# Side chains at a nanobody interface with YtcD

The target is the putative bacterial HTH-type transcriptional regulator YtcD: MSKKILKKSRESYERLEQVIGCKWSVSVLEAIRMGINRPGALERSIEGISAKILSERLRKLTAYGLLDKHAFAEVPPRTEYVLTKTGESLVEIISRIQELDKEIHEAQ

The starting binder is a nanobody (VHH): DVQLVESGGGLVQAGGSLRLSCAASGFTFSDYAMYWGRQAPGKGREWVSFIYRSGRLTAYASSVKGRFTISRDNAKNTLYLQMNNLKPEDTALYYCAKQSATKRSNVIFSWGQGTQVTVSS

Predicted complex (target, then binder):
Amino acid sequence: MSKKILKKSRESYERLEQVIGCKWSVSVLEAIRMGINRPGALERSIEGISAKILSERLRKLTAYGLLDKHAFAEVPPRTEYVLTKTGESLVEIISRIQELDKEIHEAQ
Amino acid sequence: DVQLVESGGGLVQAGGSLRLSCAASGFTFSDYAMYWGRQAPGKGREWVSFIYRSGRLTAYASSVKGRFTISRDNAKNTLYLQMNNLKPEDTALYYCAKQSATKRSNVIFSWGQGTQVTVSS
């Protein structure tokens, strides 16, 4: 019983950790916050990311409910990603984590 | 043709308040995050505040946090900055800005001509 409860608690933390801990996931979220919201522009703005990895990150972040994907029926088709309300909350938390990291660094 | 027109600046005594407006046209305002920046005489540009397209996510420079409030009205294509408890060091040209384009790690902004705020002691 207690082992099952502990597993459930860790699963929630582990899912969030996978979002924050994946290489470039935070960079993707921050670029979208800044208004860089099309796959081509994201690839160009995030140094070192491949198109394959970017697509995987966008799919994962959308599946977690942090991004909304907007597809426009144009010629050629246009796709844009925006932060959901939950995504906005996560970006704010990430910003506070980064502020704390600066405090730790400056105390050294 | 992107157009950002700031208004609401002026001369105000220290401790006073001003409300700046930025009228936007030539783009879909509700699709873009918006910024306020300022430039004091003889100094470099300084970002002041940021608001996401939703109007919910905001951020402020530490020098203005708690005194300034950014907001937007997407129906009116207008960005606002409420400035309270103004100090002489807030004297600057205030401008609103929108991100225009990106090139490999470089963000390019479109900005207005600005509105002057002068705070006398």

The site on YtcD has two neighboring parts. Helical residues Arg33, Lys85, Glu88, Val91 and Glu92, with strand residues Val82 and Leu83, face the binder's CDR2 loop. Met34, the loop from Gly35 to Arg38 and the helix from Gly40 to Ser45 lie toward CDR3. Numbering is sequential along each chain and follows no antibody scheme.

All structures and outcomes here are computed, so real binding may differ. Each design is made from and compared with the best so far, called the reference.

## Around the CDR2 patch and the CDR3 tip

The first design changes Arg56 to Ser and Ser105 to Ile. Arg56 rests against target Lys85 and forms a salt bridge with Glu88, while Ser105 hydrogen-bonds to the backbone of target Ser45. Predicted affinity is greatly compromised. The binder cannot be placed reliably; losing either polar interaction could be responsible.

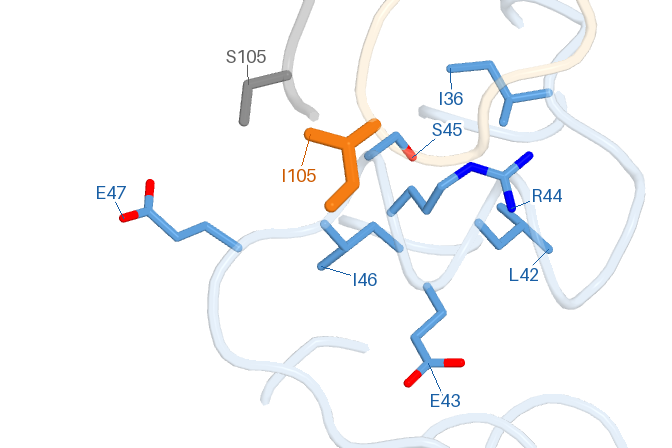
Ser105 to Ile in an overlay near target Arg44 and Ser45, with the old side chain gray, the new one orange and target residues blue. These views use one predicted model apiece and draw its polar contacts as dashes; the text counts only contacts that most of the models share.

Next come Tyr52 to Leu and Ser105 to Glu. Tyr52 lies against target Arg33, Leu83 and Glu88 and hydrogen-bonds to the Leu83 backbone; Ser105 bonds to target Ser45. For this variant, modelled binding deteriorates sharply, and its position is uncertain. Leucine lacks both the ring and the hydroxyl, a plausible cost, although Glu105 may contribute.

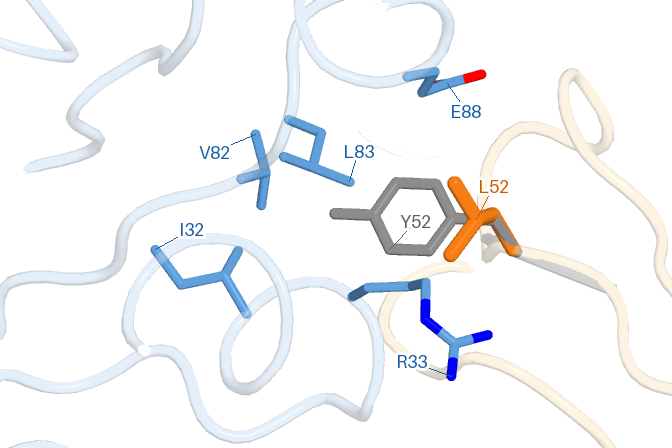
Tyr52 to Leu, overlaid beside target Arg33, Leu83 and Glu88.

Another design pairs Tyr52 to Trp, at that same patch, with Gln99 to Tyr, where glutamine contacts target Met34. This binder is predicted to underperform the reference by far. No dependable arrangement emerges. Either larger ring might crowd the interface, and tryptophan lacks the tyrosine hydroxyl.

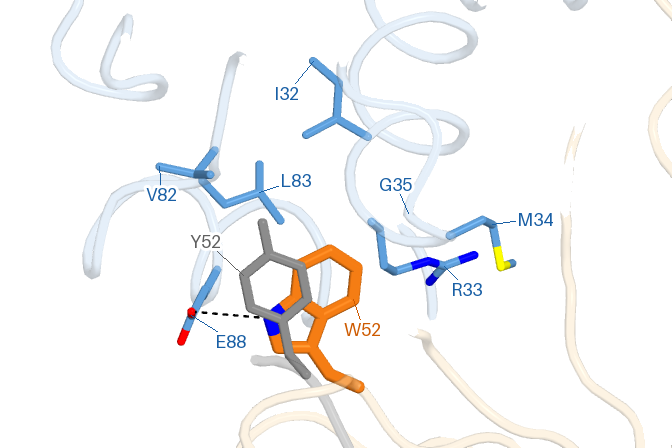
Tyr52 to Trp near target Arg33, Met34, Leu83 and Glu88.

In CDR3, Lys103 to Gly accompanies Arg104 to Gln. Lys103 has no consistent partner, and Arg104 only grazes target Arg44 and Ser45. So edited, the binder is expected to bind more strongly, and it becomes the reference. Both new residues brush target Ala41, and Ser105 settles against it, while Thr102 leaves target Ile36. Less positive charge near Arg44 may help, as may glycine's backbone freedom.

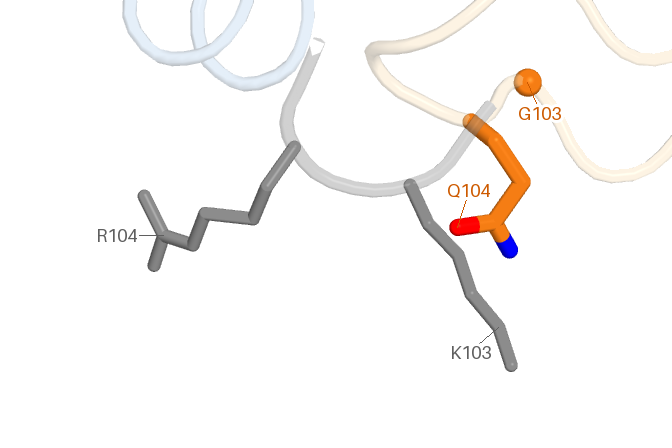
Lys103 to Gly and Arg104 to Gln, with the two binders overlaid.

The next substitutions are Ala33 to Ser and Tyr52 to Lys. Binder Ala33 makes no lasting contact, whereas Tyr52 engages target Arg33, Leu83 and Glu88. With these made, predicted binding would be severely compromised. The binding geometry is unresolved, but lysine would bring positive charge toward target Arg33 while giving up aromatic packing.

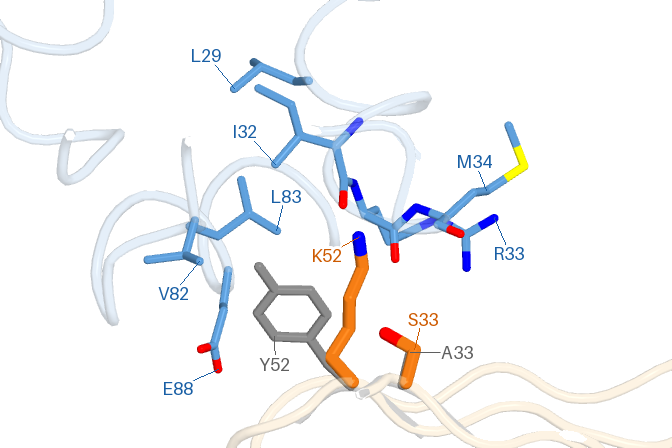
Ala33 to Ser and Tyr52 to Lys, overlaid near target Arg33, Met34 and Leu83.

Now Phe50 to Asp is combined with Ser105 to Gly. Phe50 leans on target Arg33, and Ser105 on target Ala41. Predicted affinity is improved, and both substitutions are carried forward. Asp50 forms a salt bridge with Arg33, Gly105 skims target Gly40, Ala41 and Arg44, and the Gln104 backbone gains a hydrogen bond to Arg44. Charge pairing and a more pliable loop are both plausible causes.

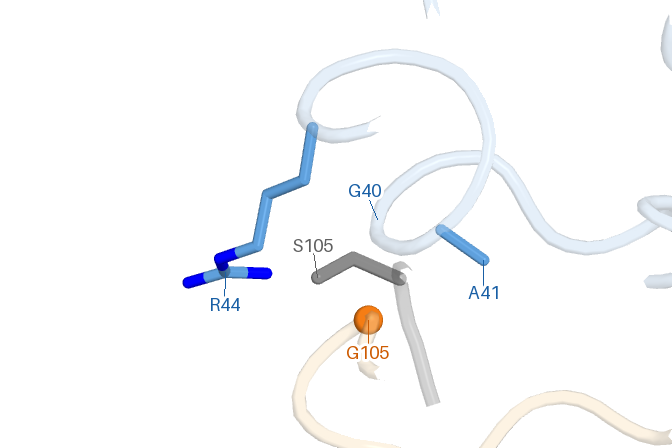
Ser105 to Gly, overlaid beside target Gly40, Ala41 and Arg44.

## The helix face at target Val91

Leu57 to Lys replaces a side chain nestled among target Arg33, Glu88, Val91 and Glu92. For this variant, computed binding deteriorates greatly, with no trustworthy placement. Despite the nearby glutamates, the position seems to need nonpolar packing against Val91 and the carbon stems of the charged residues.

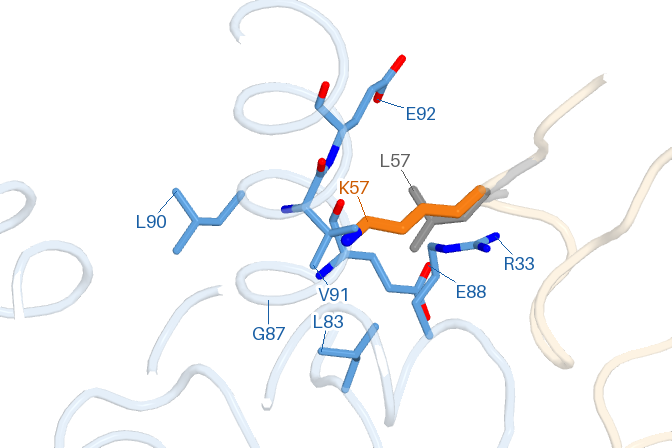
Leu57 to Lys, overlaid among target Arg33, Glu88, Val91 and Glu92.

Leu57 to Phe puts an aromatic ring among the same neighbors. This binder is predicted to fall far short of the reference, and its contacts cannot be assigned. Hydrophobicity alone appears insufficient: taken with the lysine result, this suggests that leucine's size and shape matter too.

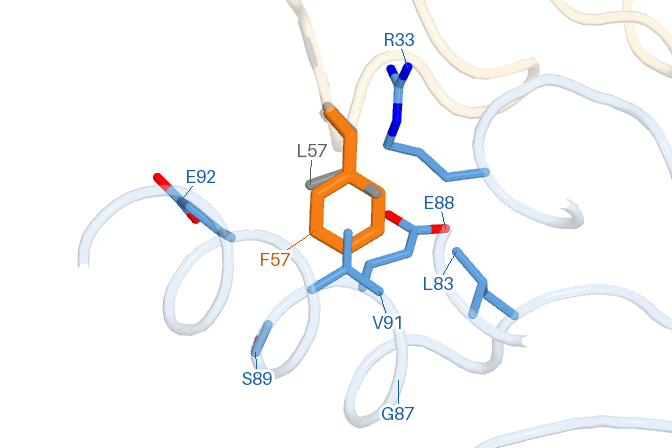
Leu57 to Phe, overlaid near target Arg33, Glu88 and Val91.

## The target loop and the adjoining helices

Gln99 to Ile alters a residue that now lightly touches target Met34, Gly35 and Ile36. With this substitution, the binder is expected to bind more strongly, and it becomes the reference. Ile99 sits against Gly35. A branched hydrocarbon probably fits well over the backbone that glycine leaves exposed.

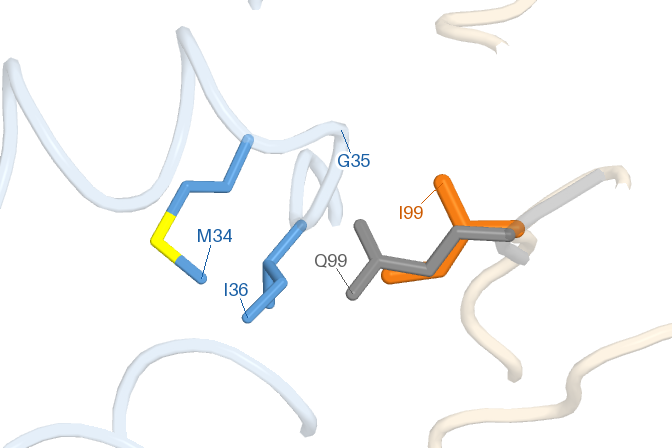
Gln99 to Ile beside target Met34, Gly35 and Ile36.

Asp50 to Phe comes with Ala101 to Asp. Asp50 pairs with target Arg33, while Ala101 contacts target Arg38 and hydrogen-bonds to it through its own backbone. With both changes, modelled binding would be badly compromised. Phe50 rests on Arg33 without a salt bridge, and Asp101 only grazes Arg38 and Ala41. Ile99 shifts from target Gly35 to Met34, and Arg56 gains contact with target Lys85. Loosening the hold on either target arginine could explain the result.

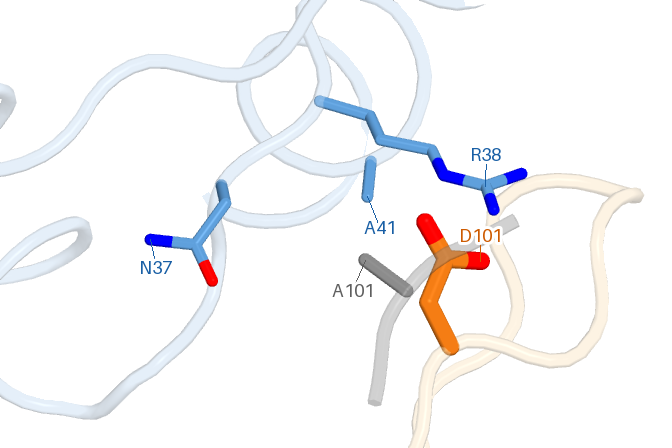
Ala101 to Asp near target Asn37, Arg38 and Ala41.

Leu57 to Pro and Gly105 to Asp affect both parts of the site: Leu57 fills the patch at target Val91, and Gly105 skims the helix around target Ala41. Predicted affinity is greatly reduced, and the complex is poorly defined. Proline may distort CDR2 and forfeit leucine's packing, while aspartate may restrict CDR3.

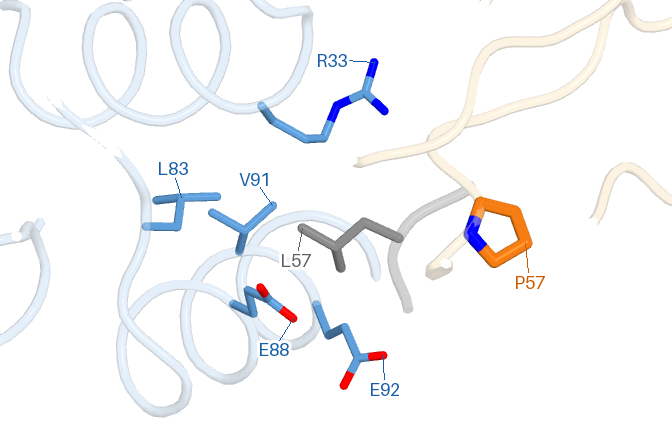
Leu57 to Pro, overlaid near target Arg33, Val91 and Glu92.

Thr102 to Ser and Val107 to Ala shorten two side chains. Thr102 brushes target Arg38, and Val107 lies against target Ile36. For this variant, predicted binding deteriorates. Both new residues keep those contacts, but the Ala101 backbone loses its hydrogen bond to Arg38. The branched side chains may help hold CDR3 in position.

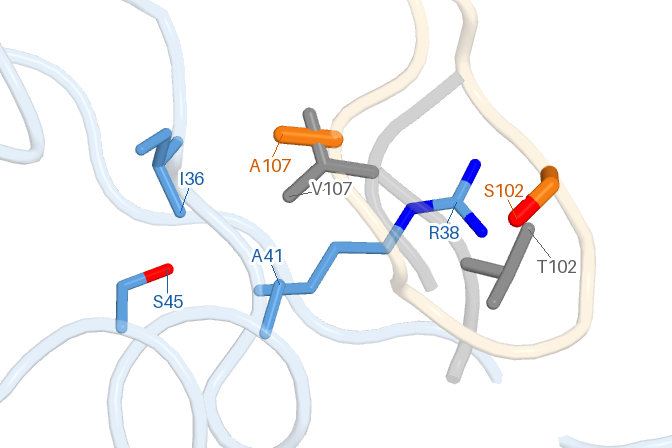
Thr102 to Ser and Val107 to Ala near target Ile36 and Arg38.

## Backbone partners at target Met34 and Leu83

Tyr35 to Trp and Tyr52 to Ile replace residues that hydrogen-bond to the target backbone, at Met34 and Leu83 respectively. The binder is predicted to underperform the reference by a wide margin. Trp35 keeps its bond and presses against Met34. Ile52 still meets target Arg33 and Glu88 but loses Leu83, and Ile99 leaves target Gly35. The missing Leu83 interactions are a likely cause, though Trp35 cannot be excluded.

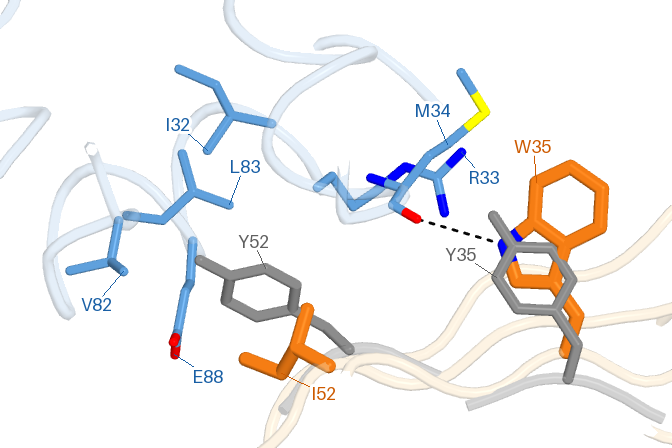
Tyr35 to Trp and Tyr52 to Ile near target Arg33, Met34 and Leu83.

Tyr35 to Leu is paired with Gln104 to Phe. Tyr35 bonds to target Met34, while Gln104 now just reaches target Arg44. So edited, the binder is expected to bind much less strongly. Leu35 has no stable partner, and Phe104 remains at the fringe of Arg44. The lost backbone bond is the simplest explanation, although an exposed phenylalanine could also cost something.

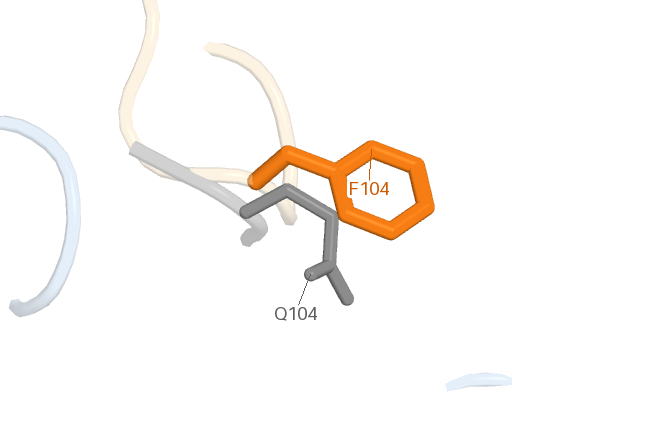
A close view of Gln104 to Phe on the binder.

Tyr52 to Gln and Ser54 to Arg both concern target Glu88: Tyr52 lies against it while bonding to Leu83, and Ser54 hydrogen-bonds to it. With these made, computed binding would be severely compromised. No clear binding mode remains. Glutamine probably cannot replace the ring, and arginine may be too long despite its complementary charge.

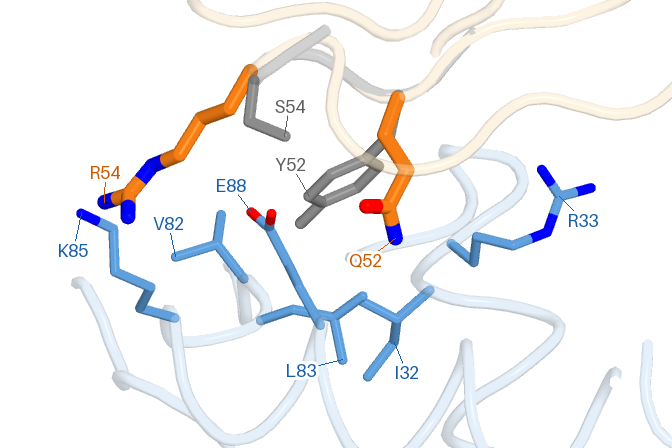
Tyr52 to Gln and Ser54 to Arg, overlaid near target Leu83, Lys85 and Glu88.

## Around target Arg38 and Glu88

Ile99 to Arg and Ala101 to Asp change the residues resting on target Gly35 and Arg38. Predicted affinity is greatly compromised. Arg99 moves onto target Ile36, which Val107 no longer contacts. Asp101 touches Arg38 without the backbone hydrogen bond, although the Gly105 backbone gains one to target Arg44. The charged pair may disturb how CDR3 fits the target loop.

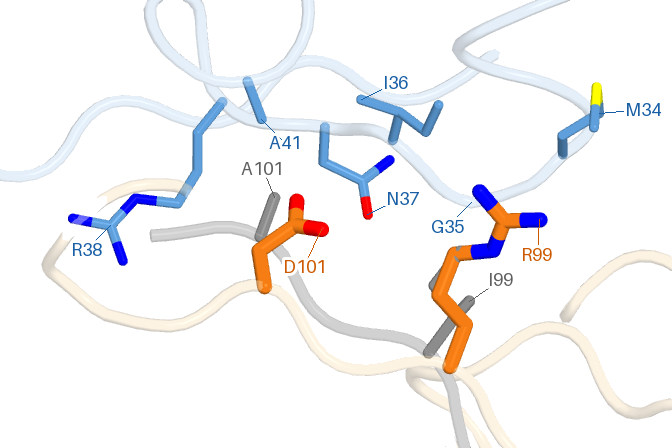
Ile99 to Arg and Ala101 to Asp near target Gly35, Ile36 and Arg38.

Tyr52 to Pro changes only the residue that spans target Arg33, Leu83 and Glu88. For this variant, modelled binding deteriorates sharply, leaving its placement uncertain. Here the effect belongs to position 52 alone, though it may reflect proline's backbone constraint as well as the missing ring and hydroxyl.

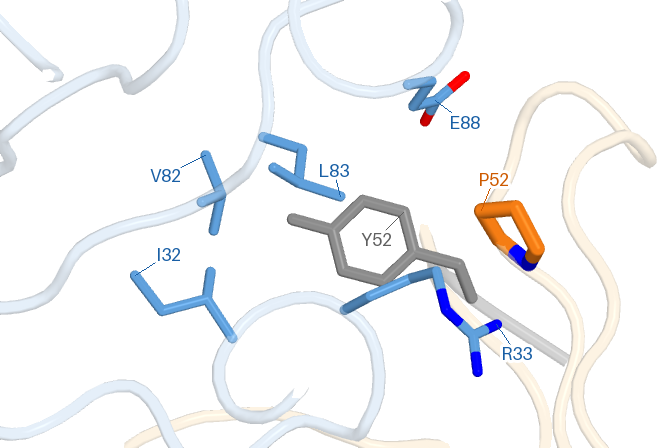
Tyr52 to Pro beside target Arg33, Leu83 and Glu88.

Ser54 to Lys and Arg56 to Ile replace the hydrogen-bond and salt-bridge partners of target Glu88. This binder is predicted to trail the reference by far, and its contacts cannot be read reliably. Moving the positive charge to position 54 apparently does not compensate, suggesting that geometry matters alongside charge.

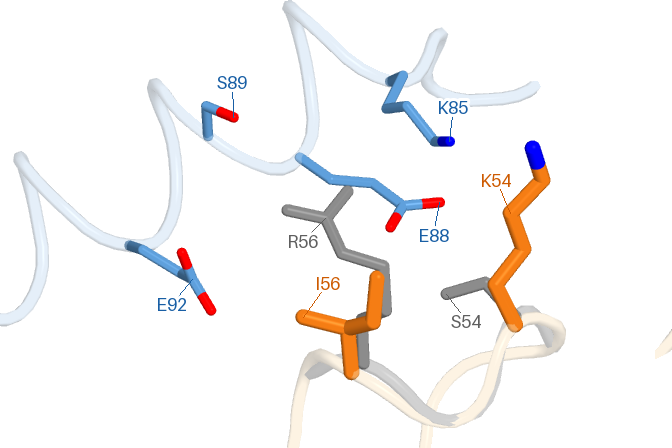
Ser54 to Lys and Arg56 to Ile, overlaid near target Lys85, Glu88 and Glu92.

Ile99 to Thr puts a smaller, polar side chain where isoleucine covers target Gly35. So edited, the binder is expected to bind much less strongly. Thr99 hydrogen-bonds to the target Met34 backbone, but the Gly35 packing disappears, as does the bond from Ala101 to target Arg38. Since glutamine also fares worse here, nonpolar bulk seems more valuable than an added hydrogen bond.

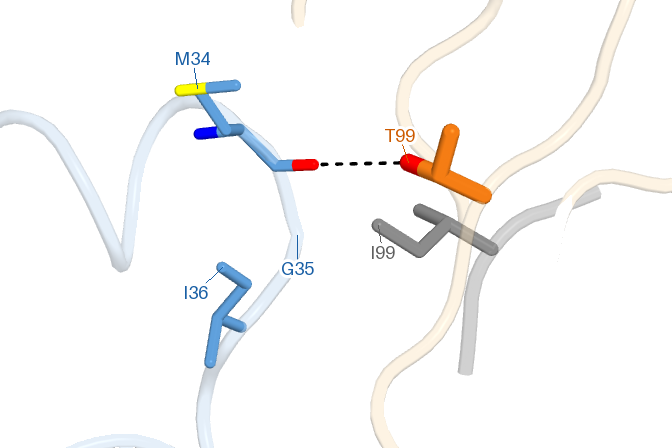
Ile99 to Thr beside target Met34, Gly35 and Ile36.

## The interface as a whole

The best design carries Phe50 to Asp, Gln99 to Ile, Lys103 to Gly, Arg104 to Gln and Ser105 to Gly. It is predicted to bind far better than the start, with a confidently modelled interface.

Its sequence is: DVQLVESGGGLVQAGGSLRLSCAASGFTFSDYAMYWGRQAPGKGREWVSDIYRSGRLTAYASSVKGRFTISRDNAKNTLYLQMNNLKPEDTALYYCAKISATGQGNVIFSWGQGTQVTVSS

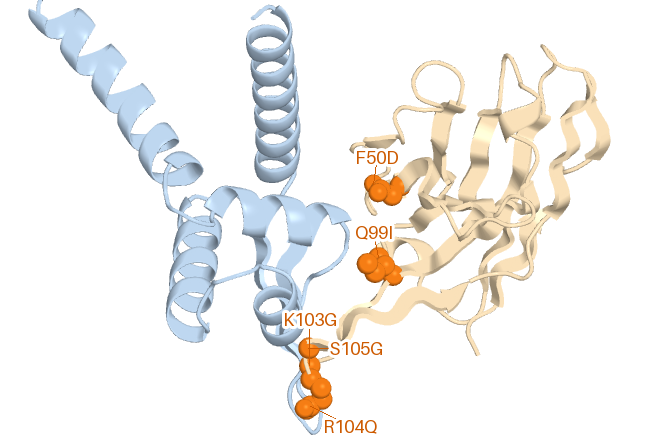
The whole complex, with the target pale blue, the binder pale orange and side chains that differ from the start as orange spheres.

In CDR2, the predictions favor Tyr52 for ring packing and a bond to the target Leu83 backbone, Leu57 for a nonpolar fit at Val91, and small, polar Ser54 with positive Arg56 around Glu88. Acidic Asp50 complements target Arg33, although its effect is never isolated. Binder Arg53 against target Val82 and framework Lys65 paired with target Glu99 add contacts whose importance is untested.

Around the target loop, the predictions favor Tyr35 bonding to the Met34 backbone, branched hydrophobic Ile99 and Val107 over Gly35 and Ile36, and small Ala101 with its backbone available to Arg38. A flexible, uncharged CDR3 tip appears to suit the helix bearing target Arg44.

They argue against replacing Tyr52 or Leu57, placing polar side chains at binder position 99, and, on the evidence of paired substitutions, putting aspartate at 101 or long basic residues at 54. An opposite charge nearby appears to be too little reason to give up close packing or a backbone hydrogen bond.